An aspartate sits in a loop crowded with charge, followed by lysine, aspartate and lysine in turn. This loop belongs to the target, a regulator of ribonuclease activity B domain-containing protein from Burkholderiales, and the binder is an antibody Fv. Both the structures and the binding outcomes described here come from computation, with nothing measured.

Target: MTVQAQSPVPREQLEQMFANITKQTKWDMSRPMLWGYFFTNKSRPPLEAAAKELSAQGYKVVNIYLSDKDKPNAPDLWWLHVERVEAHSVESLHSRNTELAAFAKRSRLGAYDGMDVGPVAAVNK

Starting design: VH: EVQLQQSGAELVRPGASVKLSCTASGFSIINYRIHWVKQRPEQGLEWIGRINVFGGNPRYAPKFQDKATITADTSSNTAYLQLSSLTSEDTAVYYCTRADRSSEPTMAYWGQGTTLTVSS VL: DIQMTQTTSSLSASLGDRVTISCRASQDIRNLLNWYQQKPDGTVKLLIYYAKKLHSGVPSRFSGSGSGTDYSLTISNLEQEDIATYFCQQGLAFPRTFGGGTKLEIK

Numbering runs sequentially along each chain, without an antibody numbering scheme. In the starting model, target Asp68 forms salt bridges with heavy-chain Arg33 and light-chain Arg96. Heavy-chain Arg59 pairs with target Asp70, and light-chain Arg30 with target Asp76. This design is the running best until a mutant surpasses it.

## Mutant 1: CDR-H3 and CDR-L3

Heavy-chain R101Y + light-chain R96G is predicted to weaken binding greatly. Arg101 only grazes target His81 and Asp116, whereas Arg96 pairs with Asp68. Glycine leaves nothing to meet that carboxylate, a plausible cost, but the mutant has no reliable pose in which to check.

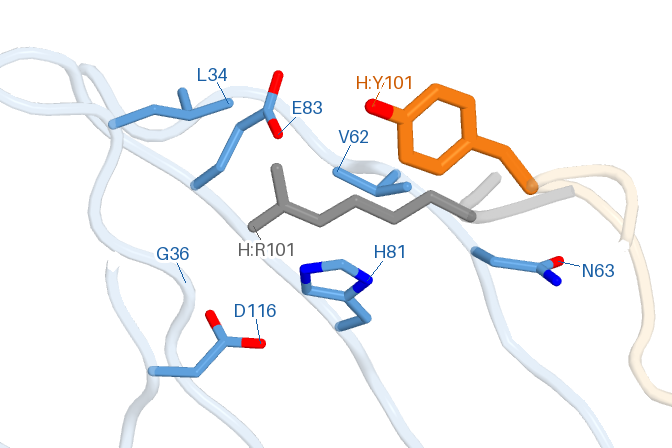
Heavy-chain R101Y with target His81, Glu83 and Asp116, the old side chain in gray, the new in orange and target residues in blue. Here and below, any dashes link polar atoms that lie close in one sampled model; a bond that most other predictions lack is treated as absent in the text.

## Mutant 2: lysine and glutamate

With heavy-chain R101K + light-chain A93E, predicted affinity is far lower. Lysine keeps the positive charge, while glutamate puts a carboxylate where Ala93 rests against target Pro72. A proline ring offers a charge no partner, though the uncertain pose leaves either mutation suspect.

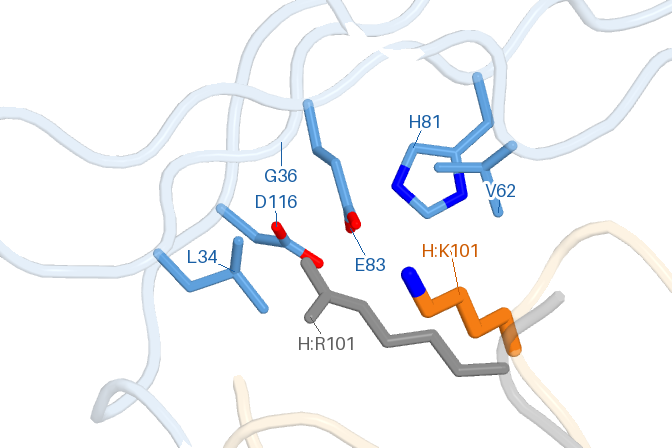
Heavy-chain R101K, laid onto the earlier pose, with target His81, Glu83 and Asp116.

## Mutant 3: the CDR1 loops

Heavy-chain S28N + light-chain R30K is predicted to impair binding severely, and no dependable pose emerges. Ser28 has no steady contact to lose. Arg30 bridges to target Asp76 despite lying near the like charge of Lys69, and the shorter lysine may not reproduce that geometry.

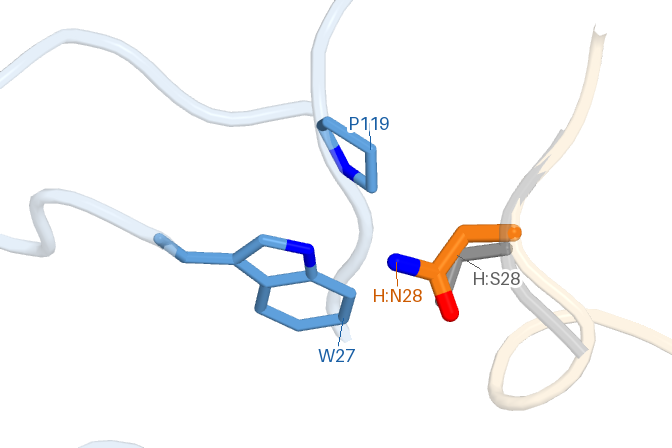
Heavy-chain S28N, laid onto the earlier pose, with target Trp27 and Pro119.

## Mutant 4: two asparagines

Predicted affinity is lower for heavy-chain R101N + S103N. The first mutation removes a positive charge near target Asp116. Ser103 bonds to target Asn63 through backbone, which a substitution could preserve, so the old contacts explain little and the new ones are unresolved.

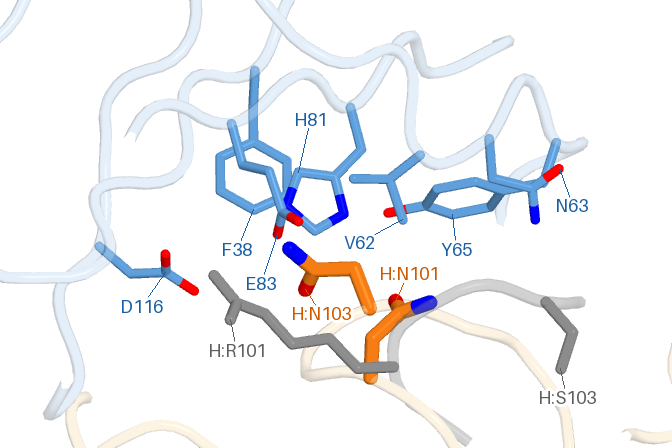
Heavy-chain R101N + S103N with target Asn63, Tyr65, His81 and Asp116.

## Mutant 5: two leucines

Heavy-chain N31L + light-chain R30L is predicted to weaken binding. Asn31 brushes target Asp116, and Arg30 pairs with Asp76. Leucine can hydrogen-bond to neither carboxylate, a possible explanation that the poorly defined complex cannot confirm.

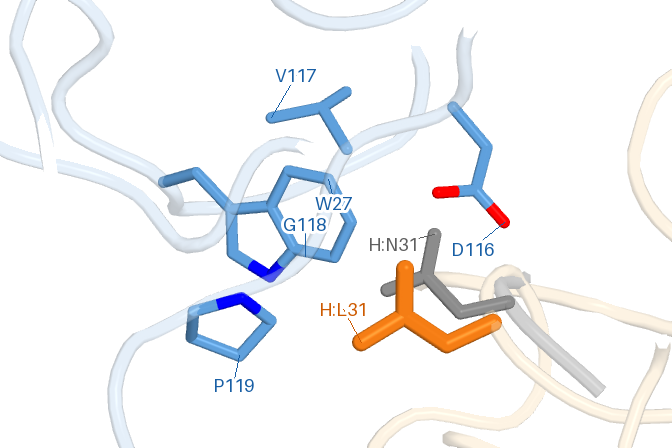
Heavy-chain N31L, laid onto the earlier pose, with target Trp27, Asp116 and Val117.

## Mutant 6: asparagine and tyrosine

Heavy-chain E104N + light-chain L92Y leaves predicted affinity essentially unchanged. Glu104 lies against target Tyr65, which the shorter asparagine scarcely reaches. Tyr92 keeps both the leucine's packing and its backbone hydrogen bond with target Lys69. Heavy-chain Arg101 gains packing against target Asp116, and light-chain Arg30 against Leu66. Gains and losses may cancel, and neither mutation is kept.

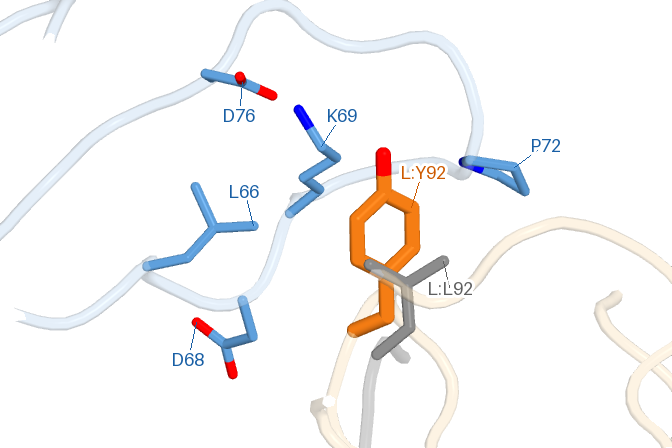
Light-chain L92Y with target Leu66, Lys69 and Pro72.

## Mutant 7: two serines

Light-chain R30S + A93S is predicted to impair binding sharply. Serine cannot replace the salt bridge from Arg30 to target Asp76, and at position 93 it makes the contact with target Pro72 more polar. Either could matter, as the model settles on no clear arrangement.

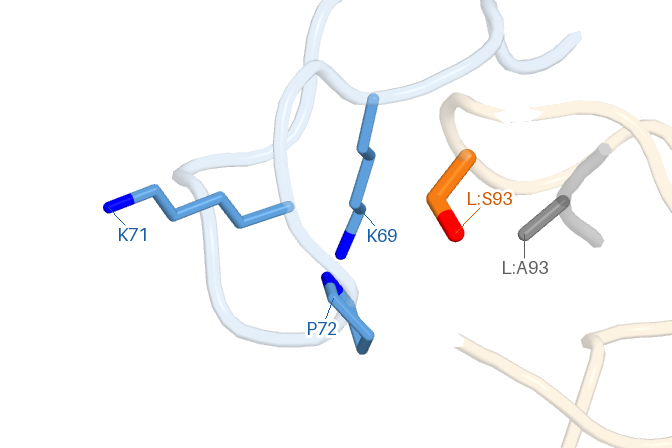
Light-chain A93S with target Lys69, Lys71 and Pro72.

## Mutant 8: within CDR-L1

For light-chain Q27M + R30N, predicted affinity is much lower. Methionine could in principle cover target Pro72 as Gln27 does, but asparagine lacks the reach and charge that Arg30 offers Asp76. The latter seems the likelier cost, although the new contacts are unknown.

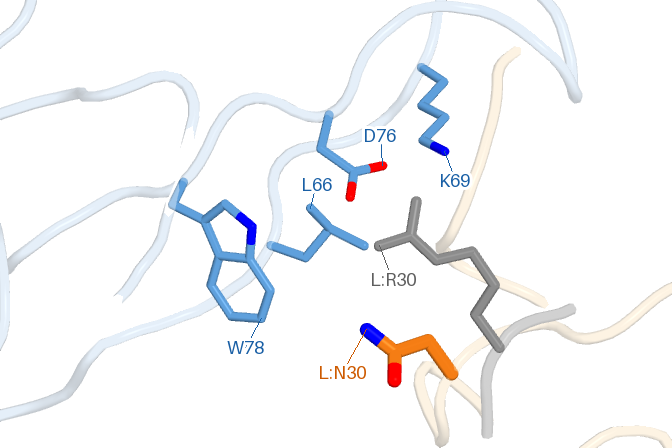
Light-chain R30N with target Leu66, Lys69, Asp76 and Trp78.

## Mutant 9: CDR-H1 and CDR-H2

Heavy-chain S28R + R59I is predicted to weaken binding substantially. A long, charged side chain replaces a serine with no steady partner, and isoleucine removes the salt bridge to target Asp70. Losing that pairing may loosen the hold on the loop, but no trustworthy pose separates the two effects.

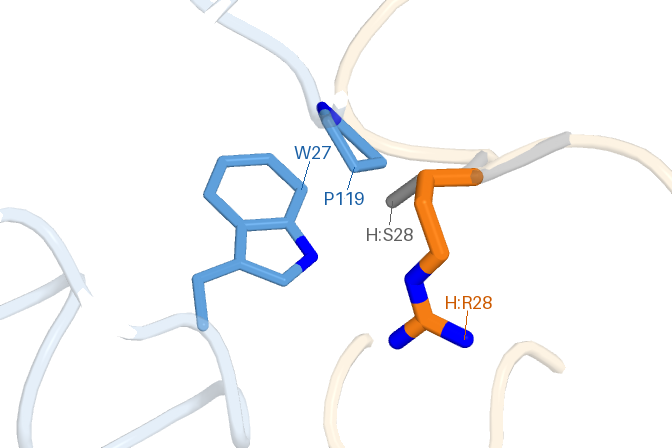
Heavy-chain S28R, laid onto the earlier pose, with target Trp27 and Pro119.

## Mutant 10: charges in CDR-H3

Heavy-chain R101S + E104R is predicted to impair binding. It removes the arginine near target His81 and Asp116 and reverses the charge lying against Tyr65. The pose is uncertain, but an arginine at 104 evidently does not make this pair match the original.

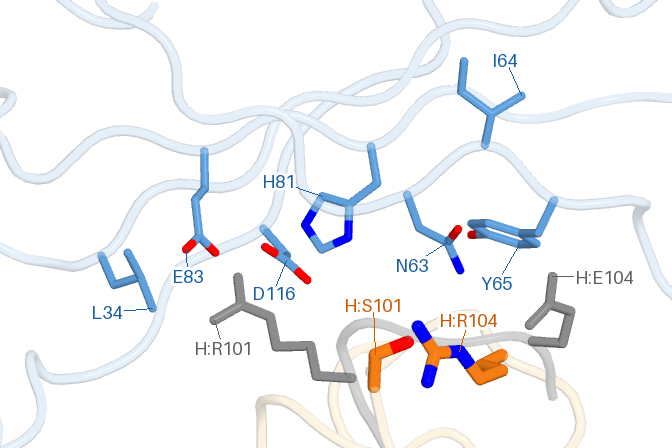
Heavy-chain R101S + E104R, laid onto the earlier pose, with target Tyr65, His81 and Asp116.

## Mutant 11: two light-chain arginines

Predicted affinity is far lower with light-chain R30K + R96G. The salt bridges to target Asp76 and Asp68 are altered together, one by shortening the side chain and one by deleting it. Both mutations have appeared in other unfavorable pairs, and again no convincing complex forms.

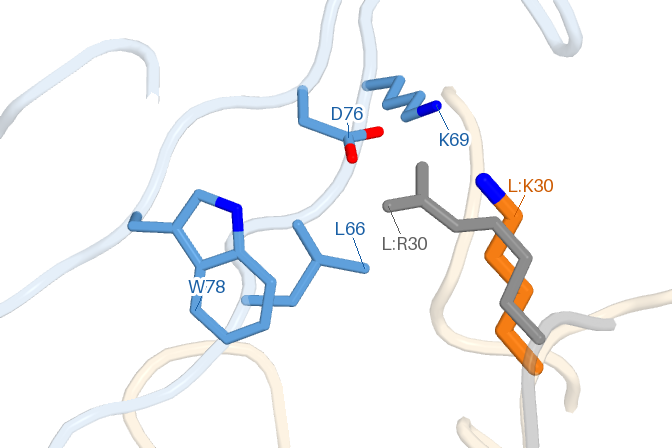
Light-chain R30K with target Leu66, Lys69, Asp76 and Trp78.

## Mutant 12: leucine and phenylalanine

Light-chain R30L + L32F is predicted to weaken binding greatly. Leu32 only skims target Leu66, so a larger ring might fill the gap, while Leu30 gives up the pairing with Asp76. The model cannot place this mutant securely, so any added packing remains hypothetical.

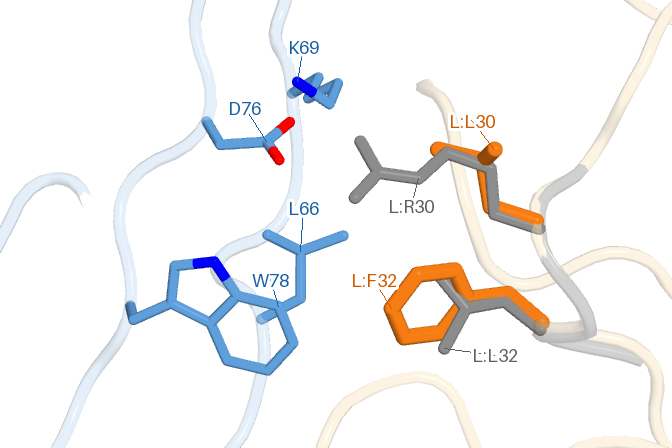
Light-chain R30L + L32F, laid onto the earlier pose, with target Leu66, Lys69 and Asp76.

## Mutant 13: tyrosine and alanine

Heavy-chain R101Y + light-chain R30A gives much lower predicted affinity and an unresolved pose. Positive charge disappears near both target Asp116 and Asp76. Alanine also removes the like-charge approach to target Lys69, but any relief is apparently outweighed.

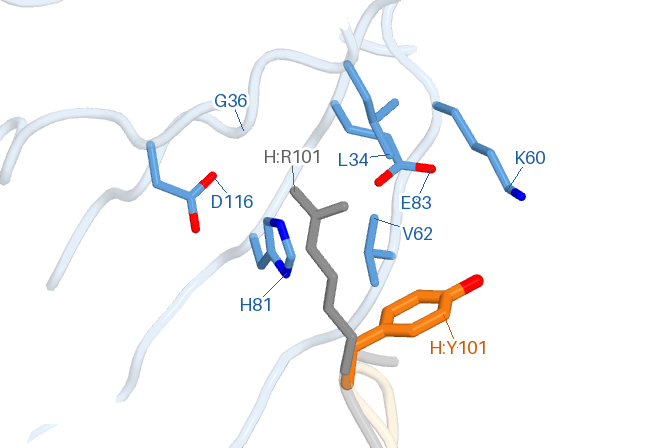
Heavy-chain R101Y, laid onto the earlier pose, with target His81, Glu83 and Asp116.

## Mutant 14: lysine and threonine

Light-chain R30K + A93T is predicted to impair binding. Lysine again stands in for the partner of target Asp76, and branched threonine may crowd Pro72 where alanine fits, though no firm pose shows this. Every substitution of Arg30 has accompanied a predicted loss, always alongside a second mutation. The starting design remains the running best.

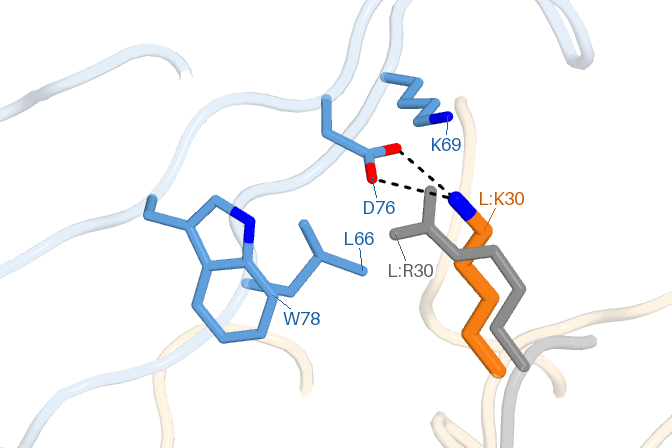
Light-chain R30K with target Leu66, Lys69, Asp76 and Trp78.

## Mutant 15: within CDR-L3

Light-chain F94L + R96Y is predicted to strengthen binding. Leu94 keeps the backbone hydrogen bond to target Lys69 but gives up the phenylalanine's packing against Asp68. Tyr96 replaces the salt bridge to Asp68 with a hydrogen bond and packing. Heavy-chain Arg50 now pairs with that aspartate, while heavy-chain Pro105 loses contact with it.

Position 96 therefore need not be charged. Unlike glycine, tyrosine still engages the carboxylate, and another arginine supplies the charge, which may explain the difference. Both mutations enter the running best.

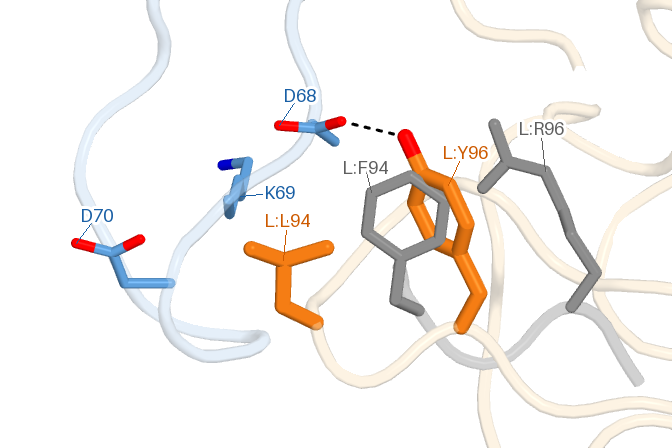
Light-chain F94L + R96Y with target Asp68, Lys69 and Asp70.

## Mutant 16: two aromatic rings

With heavy-chain I30F + light-chain L92Y, predicted affinity is higher than for the running best. Ile30 has no steady contact, whereas phenylalanine reaches Met17 on a target helix, and methionine's flexible, nonpolar side chain suits an aromatic ring. Tyr92 preserves the contacts with target Lys69, while light-chain Gln27 leaves Pro72. Since L92Y earlier belonged to a neutral pair, Phe30 is the likelier contributor, although it is not tested alone. Both are carried forward.

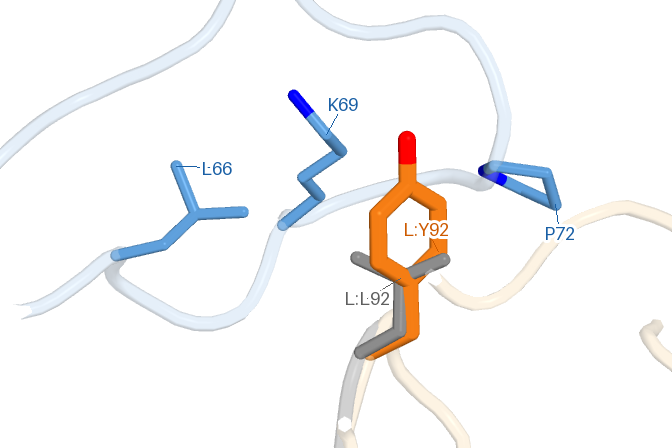
Light-chain L92Y with target Leu66, Lys69 and Pro72.

## Mutant 17: isoleucine and histidine

Heavy-chain S28I + G55H is predicted to improve binding greatly. In the running best, Ser28 hydrogen-bonds to target Gln24; isoleucine trades this for packing against Ile21 and Thr25. Nonpolar bulk may suit this patch better than the asparagine and arginine tried earlier with other partners. His55 packs against and hydrogen-bonds to target Asp113, where glycine made no steady contact.

Nearby, heavy-chain Phe30 gains packing against target Met115, Asn31 bonds to the Met115 backbone, and Tyr32 meets Asp116. Heavy-chain Arg101 loses the salt bridges to target Glu83 and Asp116 that it makes in the running best. The broader contact seems to outweigh that loss, and both mutations are kept.

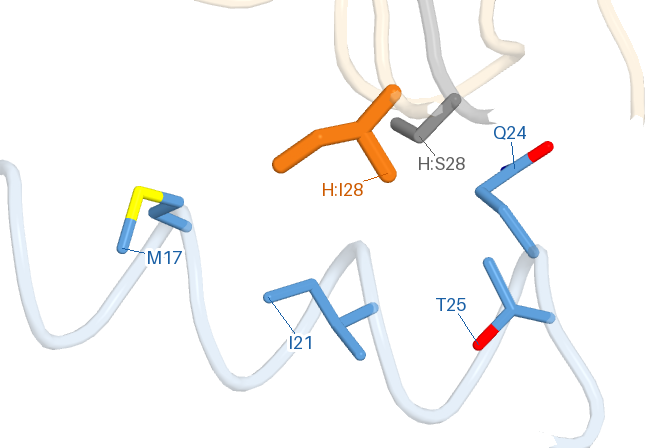
Heavy-chain S28I with target Met17, Ile21, Gln24 and Thr25.

## What the target wants

Mutant 17 is the overall best, with a confidently modelled interface and far higher predicted affinity than the start. It carries heavy-chain S28I + I30F + G55H and light-chain L92Y + F94L + R96Y.

Final design: VH: EVQLQQSGAELVRPGASVKLSCTASGFIIFNYRIHWVKQRPEQGLEWIGRINVFHGNPRYAPKFQDKATITADTSSNTAYLQLSSLTSEDTAVYYCTRADRSSEPTMAYWGQGTTLTVSS VL: DIQMTQTTSSLSASLGDRVTISCRASQDIRNLLNWYQQKPDGTVKLLIYYAKKLHSGVPSRFSGSGSGTDYSLTISNLEQEDIATYFCQQGYALPYTFGGGTKLEIK

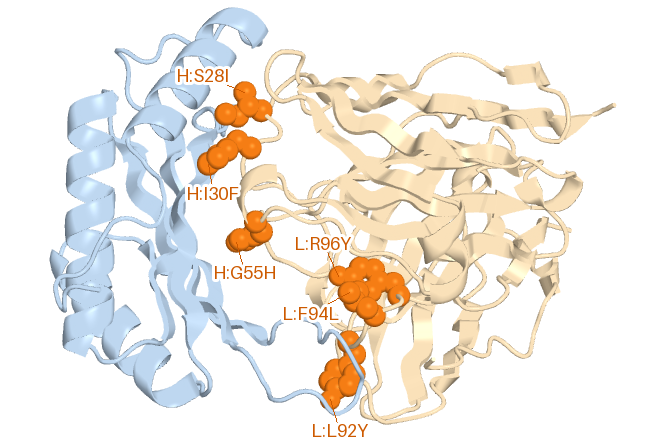
The final complex, with the target pale blue, the binder pale orange and side chains that differ from the start as orange spheres.

At the charged loop, the predictions favor surrounding target Asp68 with heavy-chain Arg33 and Arg50 and a hydrogen-bonding ring at light-chain 96. They favor keeping heavy-chain Arg59 for target Asp70 and light-chain Arg30 for Asp76. Light-chain 92 and 94 hold target Lys69 through backbone bonds that survive the substitutions tried, while a small alanine at light-chain 93 suits Pro72.

Beyond the loop, the predictions favor nonpolar side chains at heavy-chain 28 and 30 against target Ile21, Thr25, Met17 and Met115, and histidine at heavy-chain 55 beside Asp113. They disfavor replacing light-chain Arg30, even with lysine, emptying light-chain 96, or making light-chain 93 polar. Replacing heavy-chain Arg59 or Arg101 also fares poorly, although the final contacts do not explain the case of Arg101. Because every mutation comes paired, these preferences are firmer for the combinations than for any single residue.